The target was vacuolar protein-sorting-associated protein 25 from Kluyveromyces.

Target sequence: MSKSPKVPQIYKFPPLYTPQTNKLIRKQQLQTWESIILQICSQLSKWCISKNGKIYDTNSGELIISLFENDEIQRSCSQEFQQEIWNYMLQNGTALQLKDSEDSTLMAIFWESLDSWSSTILEWCESTGKLNQVITIYEICESDENINCKFYGMPSSFCLLVLQRLVDRNRATLLKDQGKVVGVKIV

Starting nanobody, numbered sequentially like the target: QVQLQESGGGSVQAGGSLRLSCVASGSSIRNMDMDWYRQAPGKQRELVAGITSDGSAIYGDFVKGRFTISRDNAKNTVYLQMDSLKPEDTAVYYCAAWGLISMANPQEYWGHGTQVTVSS

Computed backbone of the complex, before any changes:
């Protein structure tokens, strides 16, 4: 079943797609774009999206939405304005450019903070008896027992960012083989 | 408040030209984005051309270089030059103005439309 994400009414307002010259309105415009991107990614459980804003269904490969293009009103953001929106989110810490993939245009989207996700995983470990043992990222994010967890389906590259926050807090140790993370021990 | 008055429509043979005008009154359009839309009977309204407050123009795919949008802020007027007209361009053409006081208070204004008829 293919579901289009819910969008706010302002998404259908043509001036949203062109940089506004009034500085107060321009700041609100960037805040609005940030909110739209966070809402859509949260609705679709897309922790990582391409910088071009095109979001595809993982299973069918069909385009779900192109964030910066609205065919219903025949408007799109210029590439320069798209970059301004991304710069705004990078500065706010609501997005991060990922550098460890073949596609260097991937952006991590923080509709919840890394601290919040790390606490969620830690609470899961405590409640399920997974503390003080080596587990894999697959066990956390893709195991069938976790299908109802908020983090189910989280990509490994995003999950590593989350686990690093636990490492930074002295609540986890990453286990590596030949420079690649193969497991984690959460304490 | 902004009122928009379209003019310049009419009948023309295929291959001909028309120039549409949209005169605004009530407030300056200098800080507004301005659009031309069209709607043929039984069809959905579609964007023909738009021009931002800073002068950048966009066009619907079907235009294919045949139309040119421009604005004259001193006359509070937006123009649509329509060349190489085809029968499928037959429609009512509407002027729209888009303004923002804030992202919470978007402003939308429409003209009454002008008929363009292109005969083969």
């Amino acid at each position: 079943m293919s579901k289009s994400p819910k969008v706010p009414q302002i998404y259908k307002f043509p001036p949203l797609y062109t940089p506004q010259t009034n500085k107060l309105i321009r700041k609100q415009q960037l805040q609005t774009w940030e909110s739209i991107i966070l809402q859509i990614c949260s609705q679709l459980s897309k922790w990582c999206i391409s910088k071009n804003g095109k979001i595809y269904d993982t299973n069918s490969g069909e385009l779900i939405i192109s964030l910066f293009e609205n065919d219903e009103i025949q408007r799109s953001c210029s590439q320069e304005f798209q970059q301004e929106i991304w710069n705004y989110m990078l500065q706010n810490g609501t997005a991060l450019q990922l550098k460890d993939s073949e596609d260097s245009t991937l952006m991590a989207i923080f509709w919840e903070s890394l601290d919040s996700w790390s606490s969620t995983i830690l609470e899961w470990c405590e409640s399920t008896g997974k503390l003080n043992q080596v587990i894999t990222i697959y066990e956390i994010c893709e195991s069938d027992e976790n299908i109802n967890c908020k983090f189910y389906g989280m990509p490994s590259s995003f999950c590593l960012l989350v686990l690093q926050r636990l490492v930074d807090r002295n609540r986890a140790t990453l286990l590596k083989d030949q420079g690649k993370v193969v497991g984690v021990k959460i304490v | 408040q902004v009122q928009l008055q379209e003019s310049g429509g009419g009948s023309v043979q295929a291959g001909g030209s028309l120039r549409l005008s949209c005169v605004a009154s009530g407030s300056s359009i200098r800080n507004m984005d301005m659009d031309w839309y069209r709607q043929a009977p039984g069809k959905q309204r579609e964007l023909v051309a738009g021009i931002t407050s800073d002068g950048s123009a966009i066009y619907g795919d079907f235009v294919k270089g045949r139309f040119t949008i421009s604005r004259d802020n001193a006359k509070n007027t937006v123009y649509l030059q329509m060349d190489s007209l085809k029968p499928e361009d037959t429609a009512v053409y509407y002027c729209a103005a888009w303004g923002l006081i804030s992202m919470a208070n978007p402003q939308e204004y429409w003209g009454h439309g002008t008929q363009v008829t292109v005969s083969s």

All structures and binding effects here were predicted from modelled interfaces, and none was measured.

The first variant combined T52D, S56K and W98T, and its predicted effect was strongly negative. In the starting nanobody, W98 of CDR3 lay against target F13, P14 and P15, while in CDR2, T52 rested on target T18 and S56 made no steady contact. The variant could not be placed reliably. Losing a broad aromatic face from that nonpolar patch was a plausible cause, though the added charges may have contributed. The starting design remained the current lead.

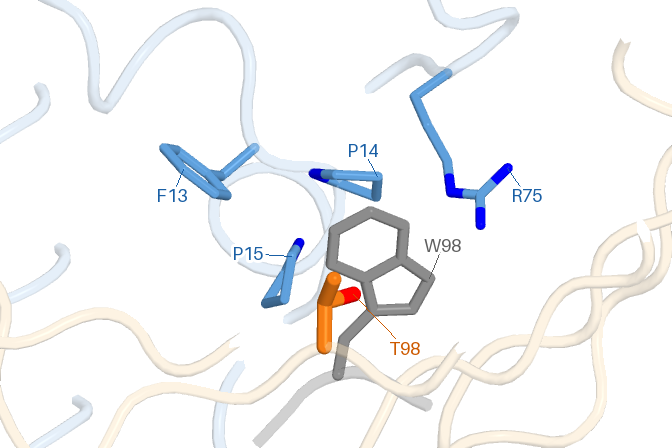
Nanobody W98T beside target F13, P14, P15 and R75, with the old side chain gray, the new one orange and target residues blue. Dashes in these pictures mark polar contacts in a single prediction; only those that persist from model to model count as bonds in the text.

L100V, in CDR3, left the prediction essentially unchanged and was not kept. The leucine had reached target F13, P15, Q20 and I25. The shorter valine gave up Q20 but held the nonpolar partners, suggesting that Q20 added little here.

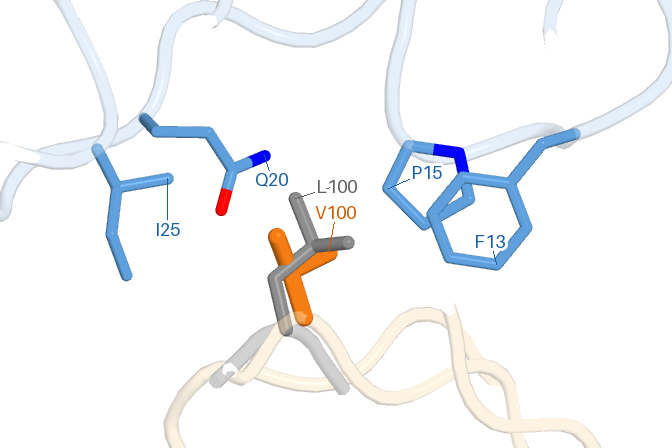
L100V with target F13, P15, Q20 and I25.

D54E, I58V and A104S together were also neutral in the model, and the lead stood. In CDR2, E54 just reached target P19, while trimming I58 to valine reduced its packing against target R75 to a graze. CDR3 position 104 made no steady contact as either residue.

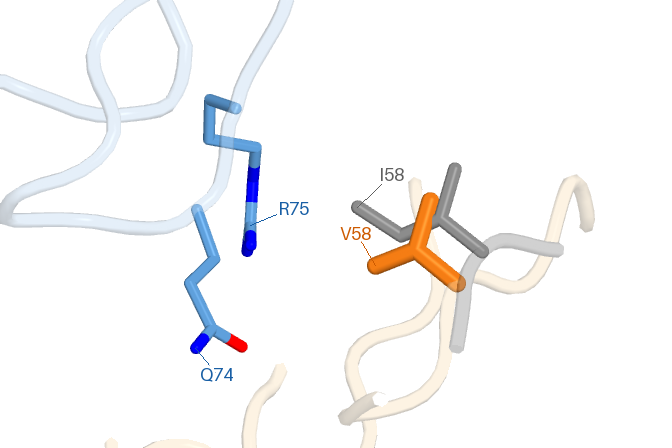
I58V near target Q74 and R75.

With G99N, L100A and I101L, all in CDR3, the nanobody was about as likely to bind, by the model, so these were dropped too. A100 retained target F13 and P15 but lost Q20 and I25, and positions 99 and 101 still only brushed F13 and I25, respectively. Nanobody M103 gained contacts with target F13 and L16, which may have compensated for the small alanine.

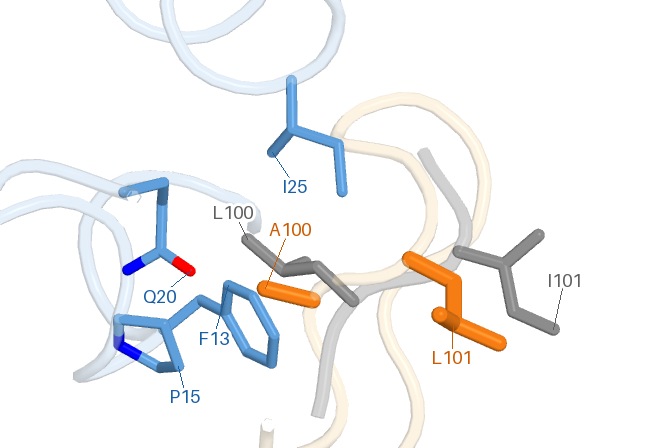
L100A and I101L with target F13, P15, Q20 and I25.

D33M, in CDR1, had a positive predicted effect and became the current lead. The aspartate had hydrogen-bonded to target T18, whereas methionine settled against target P14 and P15. Framework residue L47 also picked up target R75. Proline rings offer nonpolar surface, so a flexible hydrophobic side chain probably suited this spot better than a carboxylate, even at the cost of a hydrogen bond.

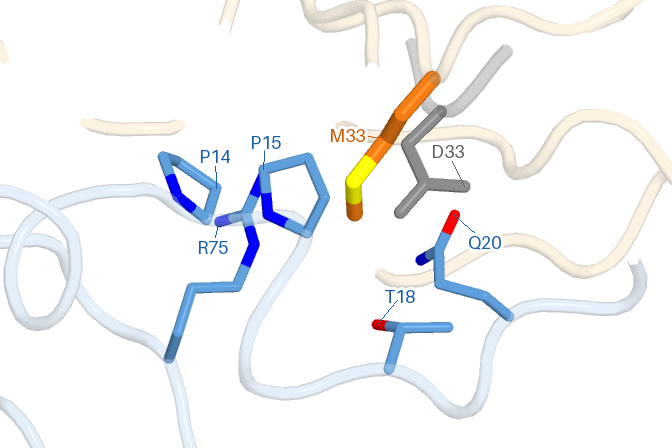
D33M among target P14, P15, T18, Q20 and R75.

Adding W98F, I101E and P106Y in CDR3 made binding more likely, by the model, and all were carried forward. F98 covered target F13, P14 and P15 as the tryptophan had, and E101 remained at the fringe of I25. Y106 preserved the proline's contacts with target I10 and F13 and added a hydrogen bond to the I10 backbone. Elsewhere, nanobody M33 gained target T18 and L47 lost R75. The new hydrogen bond was an attractive explanation, but no mutation was tested alone.

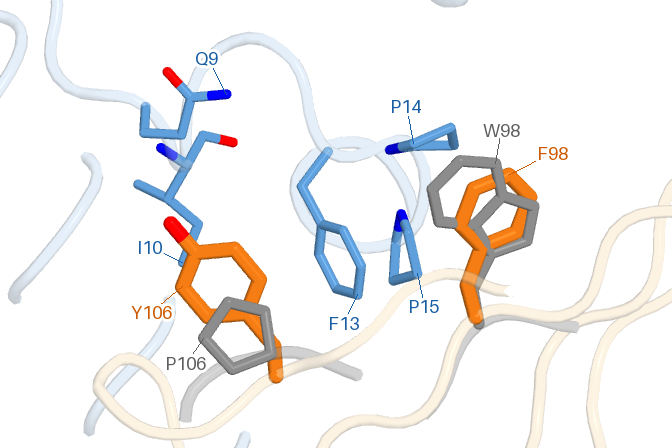
W98F and P106Y with target Q9, I10, F13, P14 and P15.

R30S, S56R and I58K produced no appreciable predicted change and were set aside. CDR1 position 30 stayed out of contact, and R56 skimmed target T18, P19 and T21. K58 replaced the isoleucine's packing against target R75 with a nearby positive charge. That repulsion could have cancelled a gain from R56, or both effects could have been small.

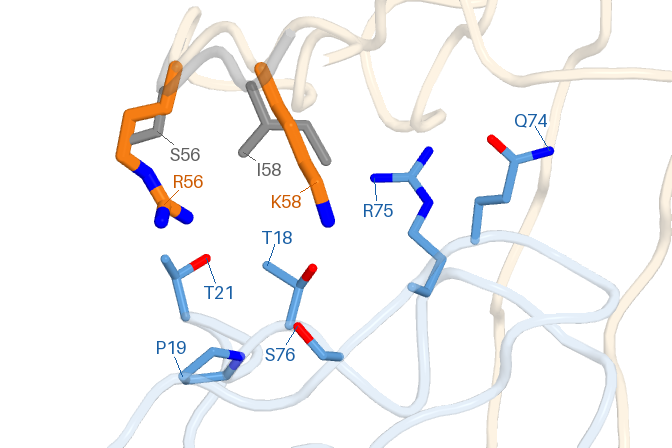
I58K and S56R with target T18, P19, T21, Q74, R75 and S76.

The variant carrying S53D, L100V and E101D was much less likely to bind, by the model, and was discarded without a dependable pose. In the lead, L100 contacted target F13, Q20 and I25, E101 grazed I25, and S53 in CDR2 had no steady partner. Valine at 100 had been tolerated earlier, which cast suspicion on the new aspartates or the combination, but the contacts did not explain so large a drop.

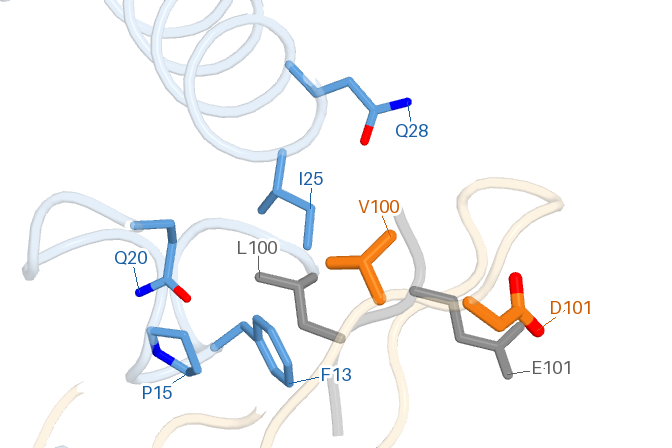
L100V and E101D with target F13, P15, Q20, I25 and Q28.

For T52I, S102N and Y106V, the predicted effect was negative, and the lead was retained. I52 sat more firmly on target T18 than the threonine had, and position 102 in CDR3 stayed marginal to target Q28. V106 kept target F13 but lost both the packing and the backbone hydrogen bond with I10, the likeliest source of the decline.

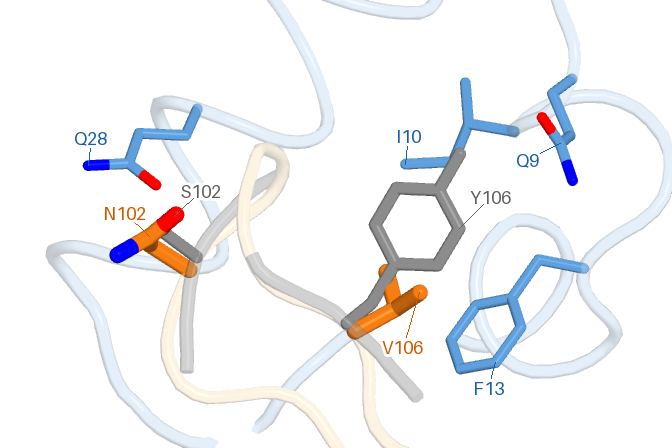
Y106V and S102N with target Q9, I10, F13 and Q28.

D54R, G99P and E101D likewise made the nanobody less likely to bind, by the model, and were not adopted. R54 made fuller contact with target T21, and positions 99 and 101 remained peripheral. Their neighbours shifted, however: L100 traded target I25 for P15, M103 traded I10 for F13, and Y106 lost its hydrogen bond to I10. Proline may have reshaped CDR3 by restricting its backbone, at a cost not repaid by R54 or by L47 regaining target R75.

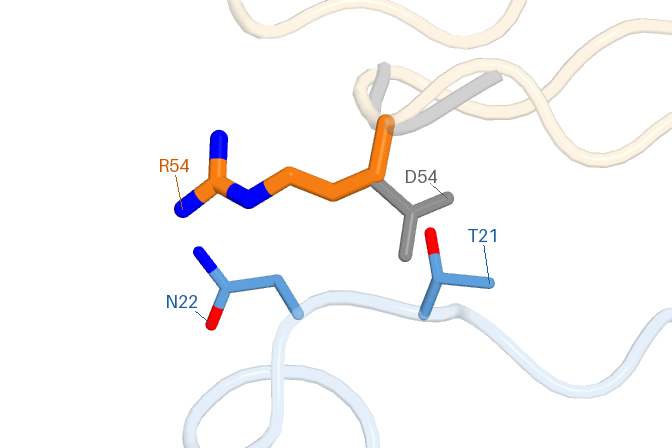
D54R near target T21 and N22, with the old nanobody laid onto the new pose.

A large negative predicted effect followed D35I, M103Q and Y106W, leaving the lead in place. D35 in CDR1 had formed a salt bridge with target R75. M103 had nestled among target I10, Q28, Q29 and T32, with its backbone hydrogen-bonded to Q28. The variant had no trustworthy pose to inspect, but it removed that charge pair, made position 103 polar and put a bulkier ring beside target I10. Any of these could have been costly.

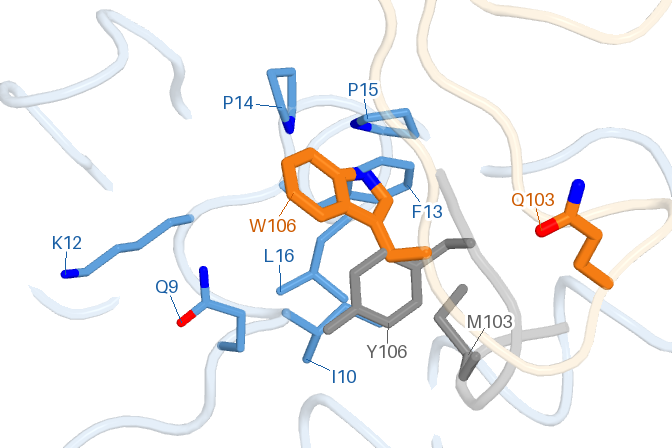
Y106W and M103Q with target Q9, I10, K12, F13, P14, P15 and L16, with the variant laid onto the earlier design's pose.

I58L, F98H and M103S made binding far less likely, by the model, and were rejected. Again no convincing complex emerged. Position 58, beside target R75, had accepted other substitutions, so the CDR3 mutations seemed more suspect. Histidine offered a more polar ring to target F13, P14 and P15, and serine was probably too short to fill the methionine's place between I10 and T32.

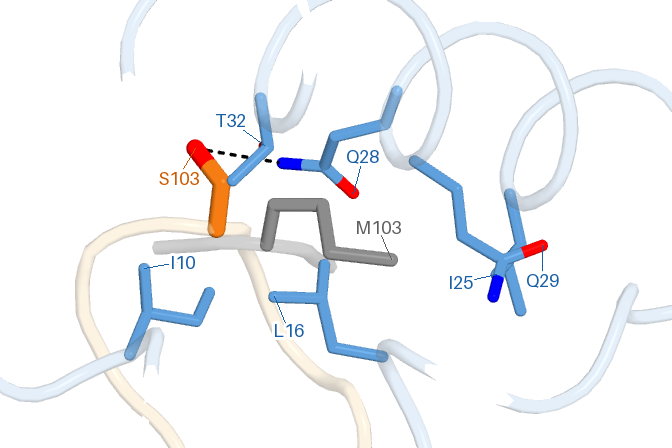
M103S with target I10, L16, I25, Q28, Q29 and T32.

M33D, I58V and Y106P came out about level with the lead in the prediction and did not replace it, although they undid two earlier mutations. P106 kept target I10 and F13 without the hydrogen bond, V58 moved from target R75 to Q74, and L100 regained P15. D33 touched target P15, hydrogen-bonded to T18 and now also formed a salt bridge with R75. That bridge may have offset the losses, suggesting that position 33 had both a nonpolar and a charged solution.

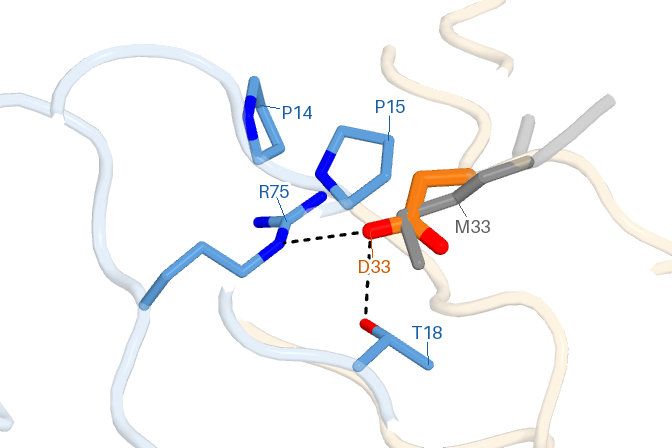
M33D with target P14, P15, T18 and R75.

The predicted effect of M33W, F98V and Y106I was sharply negative, and the lead stayed. With no reliable placement, the cause could only be inferred. Aromatic rings were removed from both positions flanking target F13, while a rigid tryptophan may have crowded the space that M33 occupied by P14, P15 and T18.

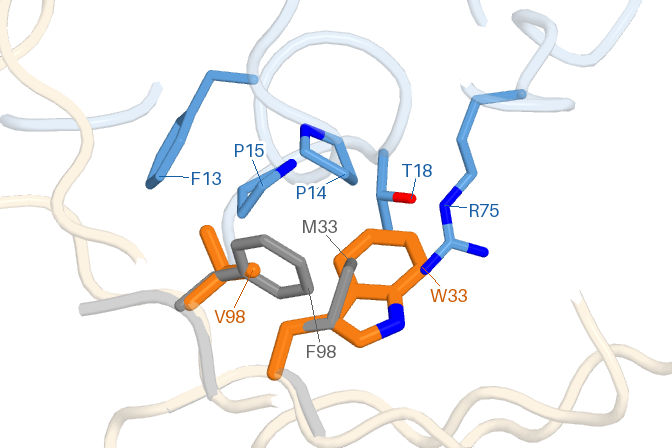
M33W and F98V with target F13, P14, P15, T18 and R75, with the variant laid onto the earlier design's pose.

S56R, A57T and G99K had a positive predicted effect, and this variant became the current lead. Where serine had made no steady contact, the long arginine hydrogen-bonded to the backbone of target P19. T57 in CDR2 stayed off the target, and K99 only brushed F13. R56 was the most visible change, but it had given no net gain alongside R30S and I58K, so its benefit may have depended on its neighbours.

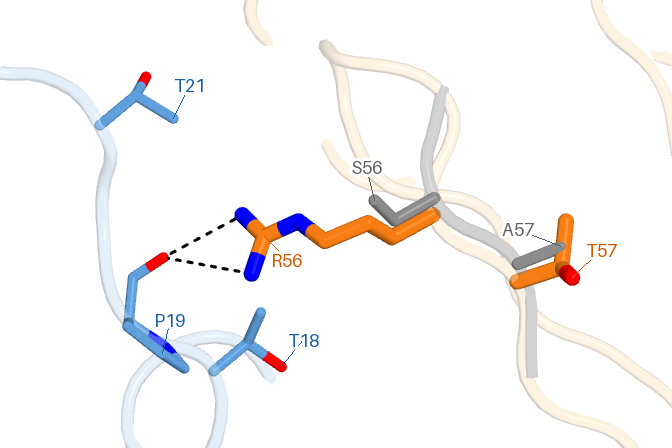
S56R and A57T near target T18, P19 and T21.

R56N, F98M and L100G left the nanobody much less likely to bind, by the model, and were not kept. The pose was no longer well defined. Asparagine was probably too short to reach target P19, methionine lacked a flat ring for F13, P14 and P15, and glycine removed the side chain that had met F13, Q20 and I25.

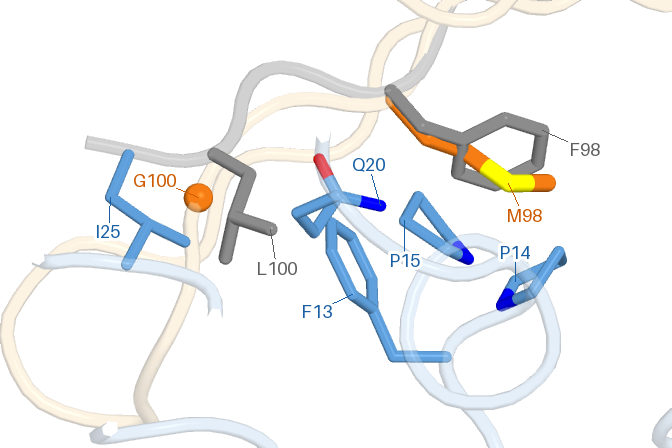
F98M and L100G with target F13, P14, P15, Q20 and I25, with the variant laid onto the earlier design's pose.

The best design therefore carried D33M, S56R, A57T, W98F, G99K, I101E and P106Y. By the model, it was far more likely to bind than the start, and its interface was predicted with confidence.

Final nanobody: QVQLQESGGGSVQAGGSLRLSCVASGSSIRNMMMDWYRQAPGKQRELVAGITSDGRTIYGDFVKGRFTISRDNAKNTVYLQMDSLKPEDTAVYYCAAFKLESMANYQEYWGHGTQVTVSS

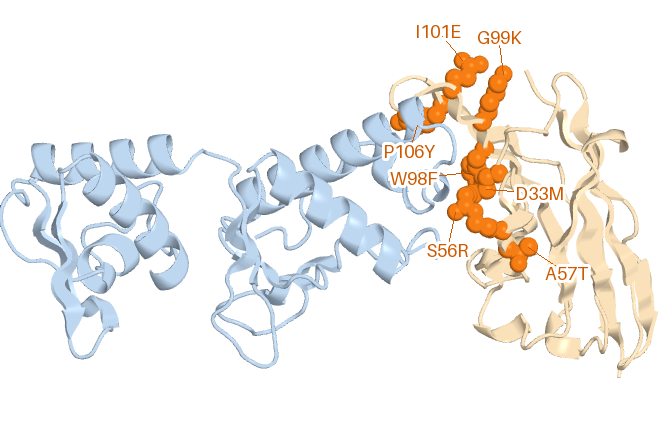
The whole final complex, with the target pale blue, the nanobody pale orange and side chains that differ from the start as orange spheres.

Overall, the predictions favored nonpolar coverage of target F13, P14 and P15, with phenylalanine or tryptophan at nanobody position 98 and methionine at 33, although aspartate could serve there when paired with target R75. Leucine at 100 extended the coverage to target I25, with valine or alanine tolerated in some settings. M103 fitted among target I10, Q28, Q29 and T32, and tyrosine at 106 combined packing with a hydrogen bond to I10, though proline was workable. Around this core, the favored design paired D35 with target R75, kept I58 against that arginine, reached the P19 backbone with R56, and hydrogen-bonded to Q74 through the framework backbone of R45 and L47.

The substitutions to avoid were small, nonaromatic or polar residues at 98, polar residues at 103, loss of the acid at 35, valine or isoleucine at 106, proline at 99, glycine at 100 and added aspartates at 52 or 53. Each appeared only alongside other mutations, so its individual predicted cost remained uncertain.